An exposed β-strand edge poses an awkward chemical problem. Its backbone amides and carbonyls need precisely placed partners to repay the loss of water, while the greasy side chains and charged loops around it need suitable neighbours of their own. The edge here belonged to subunit C of an archaeal molybdenum-containing formylmethanofuran dehydrogenase 1, and the binder was a 64-residue miniprotein.

Target sequence: MSGGKILIDGNARSQLGGGITGGEIVVRRNVENFCGIRQGGGTILVKGSAVRGVGAEMNAGTVAVCGEIKQFTPGFVETGRENNPKLGENQLVGCFTKFAGDYAISKNPKGILYALDNNIVDNRGR

Starting binder: LPMRVVVDKKRNTIYLSGDYTDAELRAALKDPVRELKKSPEKEIVVVLDDISGENAAVINEALN

The predicted pose of the binder on its target:
Amino acid sequence: MSGGKILIDGNARSQLGGGITGGEIVVRRNVENFCGIRQGGGTILVKGSAVRGVGAEMNAGTVAVCGEIKQFTPGFVETGRENNPKLGENQLVGCFTKFAGDYAISKNPKGILYALDNNIVDNRGR
Amino acid sequence: LPMRVVVDKKRNTIYLSGDYTDAELRAALKDPVRELKKSPEKEIVVVLDDISGENAAVINEALN
Repeated sequence: MSGGKILIDGNARSQLGGGITGGEIVVRRNVENFCGIRQGGGTILVKGSAVRGVGAEMNAGTVAVCGEIKQFTPGFVETGRENNPKLGENQLVGCFTKFAGDYAISKNPKGILYALDNNIVDNRGR
Repeated sequence: LPMRVVVDKKRNTIYLSGDYTDAELRAALKDPVRELKKSPEKEIVVVLDDISGENAAVINEALN
């Protein structure tokens, strides 16, 4: 998808946005596993939570999760933080940690994952 | 539930509801997307409730 937008007022099941190369997907509630799997571009915004595998095998594009990520994807590396990032037409609120990935499949991946700081489980001391 | 497709040309938006296969979804989007693309300055928006990951990929492909 080089353009256009998909607005999901409910929940999405596994592999939402898998393989997209452009455009925007917004989910108002939760996603399951592997949101953004093999994503090559475009933007996915999840207003709710995700389970595991967010951005697995992505090589470009952006995924943001505003709720909890139960199990963080191992091949993503923290690169910085951004207050109130804007993703496409969506203005987010809060301090998001940015990650680059997926290093499991590439030495120079261009995928970006935004996670709200207080919702990252793996490295939060919980 | 039968698939329903409603086109709002004013908002350049397609509303989807009901249940559908990937093939049904592809077929149903063909004409609405062609019509809405006649306004290339407007972004096409597809609105729906719950979705599978496969359905989102089909919609994404159709919008190209």

All structures and effects below were computed from models of the interface, not measured. Residues belong to the binder unless labelled as the target's.

At the start, I44, V46 and L48, along the binder's third strand, hydrogen-bonded to the backbone of target K5, L7 and D9. The following loop ran past target G10 to R13, and the second helix covered target I6 and I20.

## Design 1

D49->E was predicted to be deleterious compared with the starting design. The loop aspartate had hydrogen-bonded through its side chain to the backbone of target G10. Glutamate kept only the backbone-to-backbone bond, probably because its extra methylene misplaced the carboxylate. L48 also lost its packing on target I8.

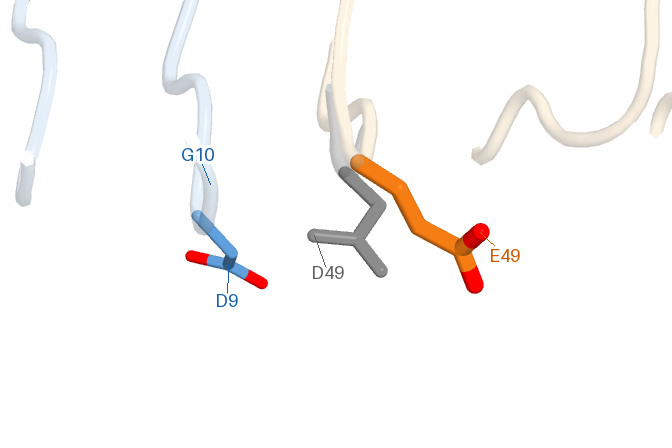
D49->E near target D9 and G10, with the old side chain gray, the new one orange and target residues blue. Here and below, any dashes link polar atoms that lie close in one sampled model; the discussion ignores those that don't recur across predictions.

## Design 2

With V47->G and L48->F, predicted affinity decreased sharply, and the model could not place the binder reliably. V47 had rested on target L7, while L48 had paired with the target strand and touched its I8. Flexible glycine, bulky phenylalanine or both may have upset the pairing.

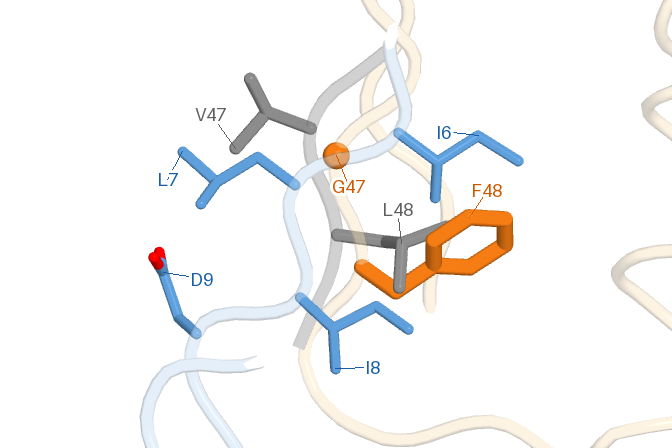
V47->G and L48->F beside target I6 to D9.

## Design 3

D50->P with I51->E was much less likely to bind, by the model, which found no dependable arrangement. D50 had bonded to the backbone of target N11, and I51 had packed on target I8 and A12. Proline removed a polar side chain and glutamate put charge against a nonpolar patch, so either could have been responsible.

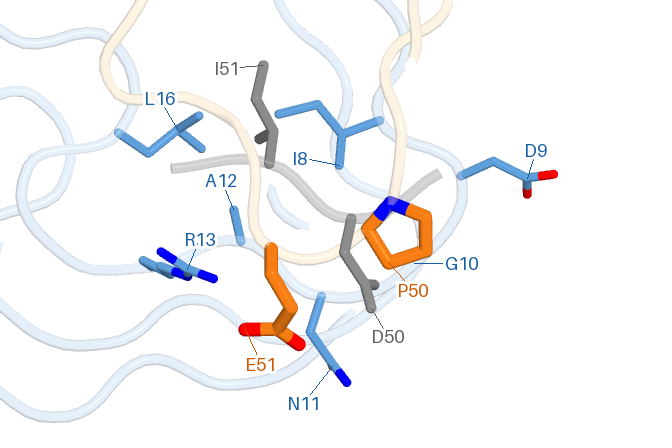
D50->P and I51->E near target I8, N11, A12 and R13.

## Design 4

I44->V was predicted to be beneficial, and this design became the current lead. The smaller strand residue kept the backbone bond to target K5, while G53 lost its bond to target S14. These contacts did not explain the gain.

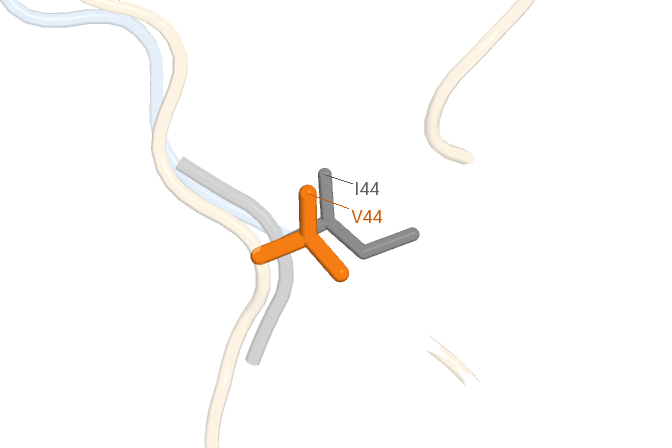
I44->V, with no target residue close enough to be drawn.

## Design 5

N60->F reduced predicted binding. In the current lead, this helix asparagine packed on target I20, and phenylalanine also reached target I6, G23 and I25. However, D49 lost its side-chain bond to target G10 and sat near the like charge of target D9, which may have outweighed the added packing.

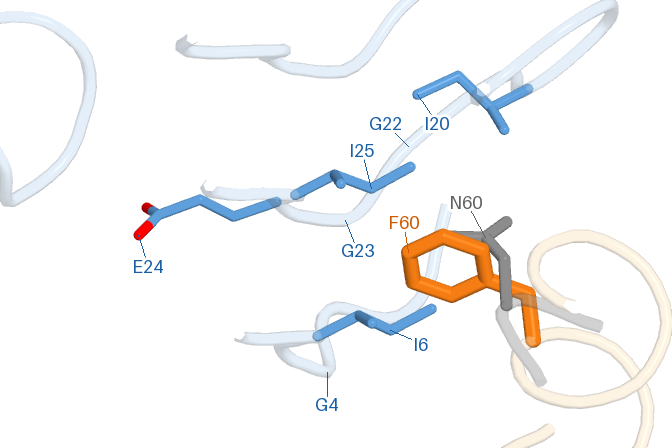
N60->F among target I6, I20, G23 and I25.

## Design 6

L63->W was predicted to be very harmful. Leucine had packed on target G4, and tryptophan covered target G3 too. Farther away, D49 lost its bond to target G10 and approached target D9, and I51 lost its backbone bond to target R13. The large ring may have nudged the binder out of position.

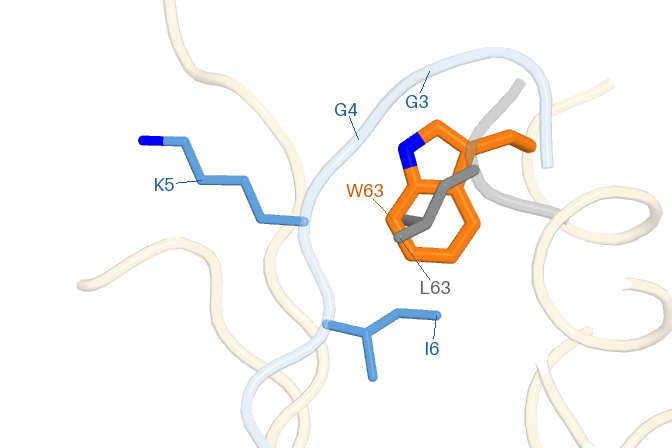
L63->W beside target G3 and G4.

## Design 7

The pair D50->N and I51->M lowered predicted affinity substantially. Asparagine preserved the bond to target N11. Methionine still touched target I8, but lost the packing on target A12 and the backbone bond to target R13, and D49 let go of target G10. Branched isoleucine may have braced this loop better, although neither substitution was tried alone.

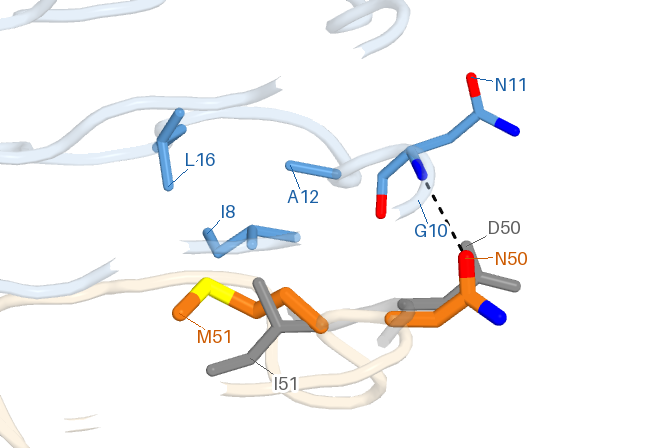
D50->N and I51->M near target I8, N11 and A12.

## Design 8

V44->A together with D49->H was predicted to be deleterious. Alanine kept the backbone bond to target K5, but neighbouring V45 stopped packing on that lysine. Histidine only grazed the target loop, leaving the aspartate's bond to target G10 unreplaced.

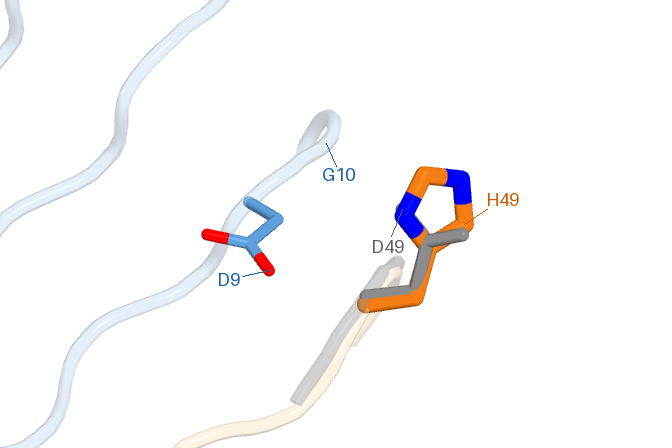
D49->H beside target D9 and G10.

## Design 9

After I51->T and N60->L, the binder was less likely to bind, by the model. Threonine retained its backbone bonds but lost target A12, while leucine added packing on target I6 and I25. As in design 5, a more hydrophobic residue 60 coincided with D49 losing target G10 and nearing target D9.

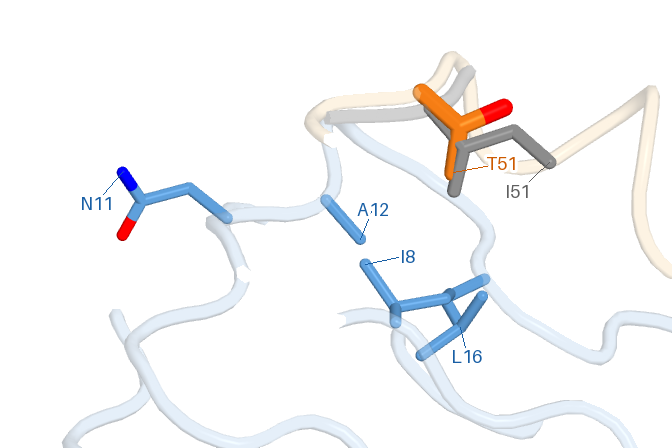
I51->T near target I8, N11 and A12.

## Design 10

E43->Q and I59->K greatly reduced predicted binding. Glutamine removed a like-charge encounter with target E89, which would ordinarily help. Lysine, though, abandoned the helix's packing on target I6, and the bonds from D49 to target G10 and I51 to target R13 disappeared. Losing that hydrophobic contact was a plausible but unisolated cause.

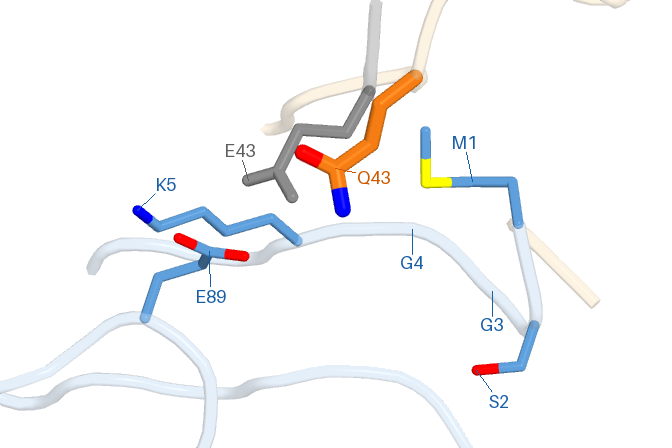
E43->Q near target G4, K5 and E89.

## Design 11

V44->L with V47->P was predicted to be strongly deleterious. Leucine maintained the backbone bond to target K5, but proline hardly reached target L7, where valine had packed. V45 and D49 also lost their holds on target K5 and G10, respectively. Proline lacks an amide hydrogen and may have distorted the strand.

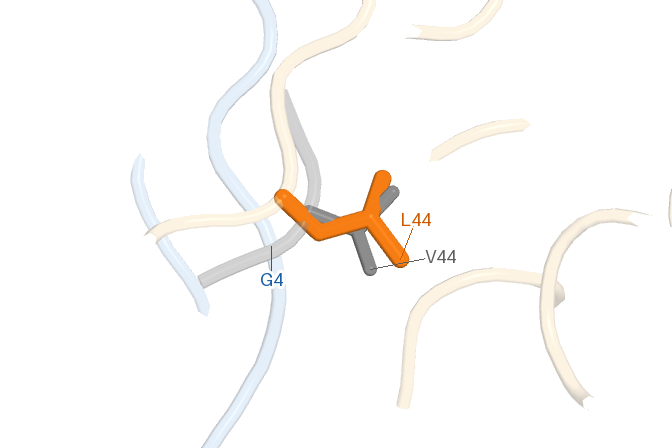
V44->L beside target G4.

## Design 12

Predicted affinity fell steeply with E43->D and V44->H, and the binder's position became too uncertain to assign contacts. Aspartate retained the negative charge that had lain near target E89, while histidine replaced a strand-favouring valine that had paired with target K5. Their separate effects were unknown.

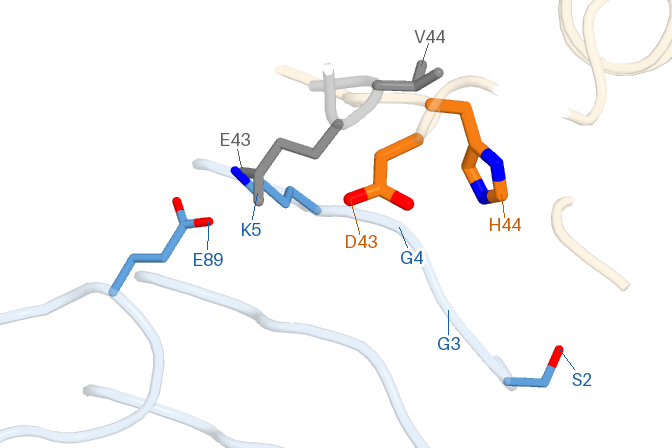
E43->D and V44->H near target G4, K5 and E89.

## Design 13

Combining V44->L and D49->L was predicted to be very harmful. Residue 44 still paired with target K5, but leucine at 49 could not make the side-chain bond to target G10 and merely brushed target D9. That loss may have contributed, though V44->L also appeared in the much poorer design 11.

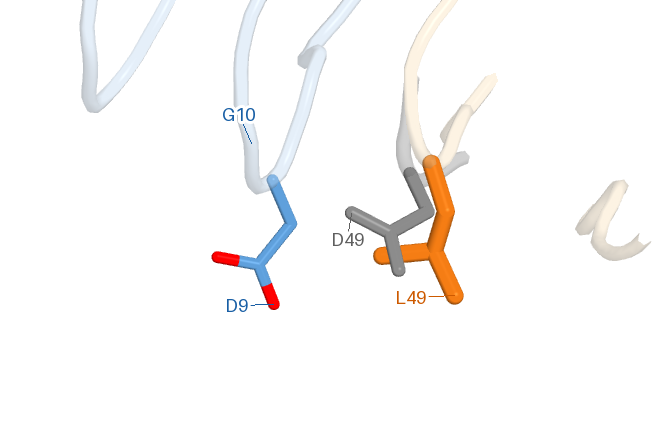
D49->L beside target D9 and G10.

## Design 14

N55->L and N64->S improved predicted binding, and both entered the current lead. Helix position 55 had no consistent target contact before or after. At the C-terminus, asparagine had only skimmed target G3, whereas serine hydrogen-bonded to the backbone of target M1. That bond may have helped, despite I51 losing target A12 and L63 losing target G4, but an indirect effect of L55 remained possible.

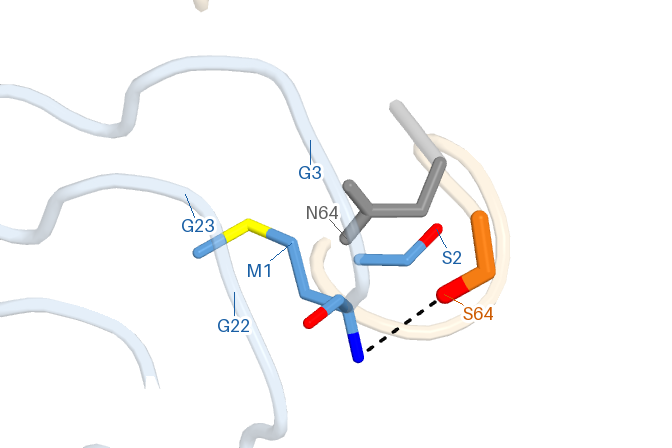
N64->S near target M1, S2 and G3.

## Design 15

L1->S with E43->I was predicted to be helpful, and this became the current lead. Neither residue at position 1 held a steady target contact. Isoleucine removed the repulsion with target E89 and took over the backbone bond to target K5 from V44, which now packed on that lysine. K42 gained packing on target G4 and a salt bridge to target E89.

The strand pairing had thus slipped by one residue. Isoleucine's preference for strands may have encouraged this, although its effect was not separated from that of L1->S.

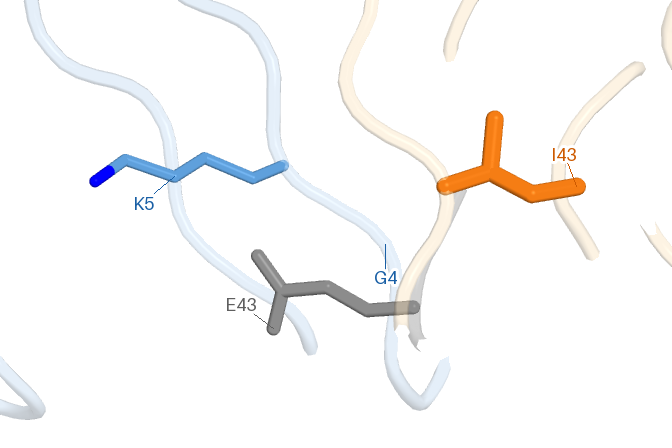
E43->I beside target G4 and K5.

## Design 16

D49->G left predicted binding essentially unchanged, so it was not kept. In the current lead, D49 only lightly touched the target loop, and glycine made a backbone bond to target G10. The aspartate's earlier side-chain bond was already gone, which probably made it dispensable.

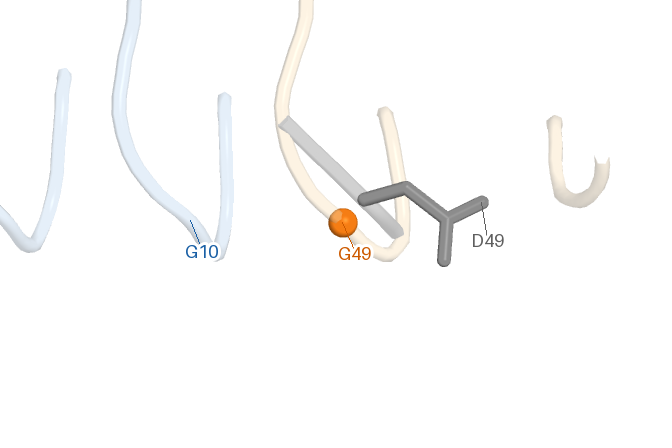
D49->G beside target G10.

## Design 17

M3->I and A56->V were predicted to be neutral, and the current lead stayed. Position 3 made no lasting target contact either way. Valine in the helix packed on target L16, which alanine had scarcely reached, but K42 lost its packing on target G4, perhaps offsetting the gain.

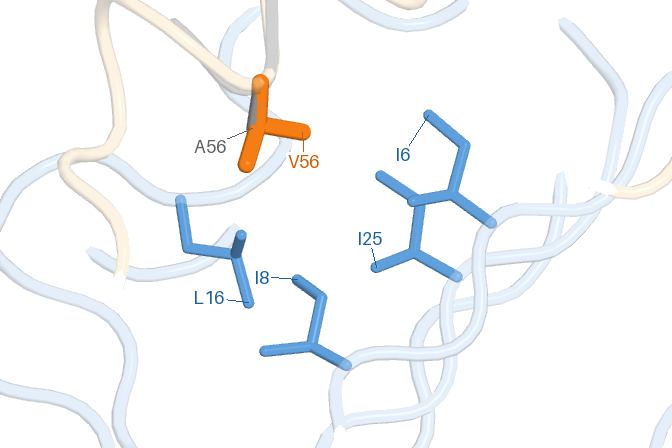
A56->V near target I6, I8 and L16.

## What the predictions favored

The best design overall was design 15, carrying L1->S, E43->I, I44->V, N55->L and N64->S. Its predicted binding was far better than at the start, and its interface was modelled with confidence.

Final binder: SPMRVVVDKKRNTIYLSGDYTDAELRAALKDPVRELKKSPEKIVVVVLDDISGELAAVINEALS

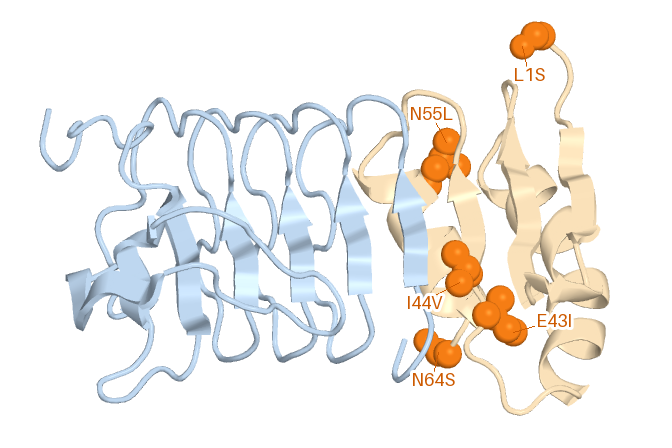
The final complex, with the target pale blue, the binder pale orange and side chains that differ from the start as orange spheres.

Above all, the predictions favored a continuous strand of β-branched hydrophobic residues. I43, V45 and V47 paired with the backbone of target K5, L7 and D9, while V44 and V46 packed on target L7. At the strand's start, they favored a positive residue, K42, facing target E89. In the following loop, polar D50 bonded to target N11, and I51 covered target I8 while pairing with target N11 and R13. On the helix, they favored aliphatic I59 and L63 against target I6 and G4, with polar N60 reaching target M1.

The predictions argued against glycine or proline within the strand, charge at 51 or 59, and negative charge near target E89, though that evidence came from paired substitutions. Aromatic residues at 60 and 63 were unfavorable even alone, despite touching more of the target. Position 49 favored aspartate while it bonded to target G10, but tolerated glycine after the pairing shifted.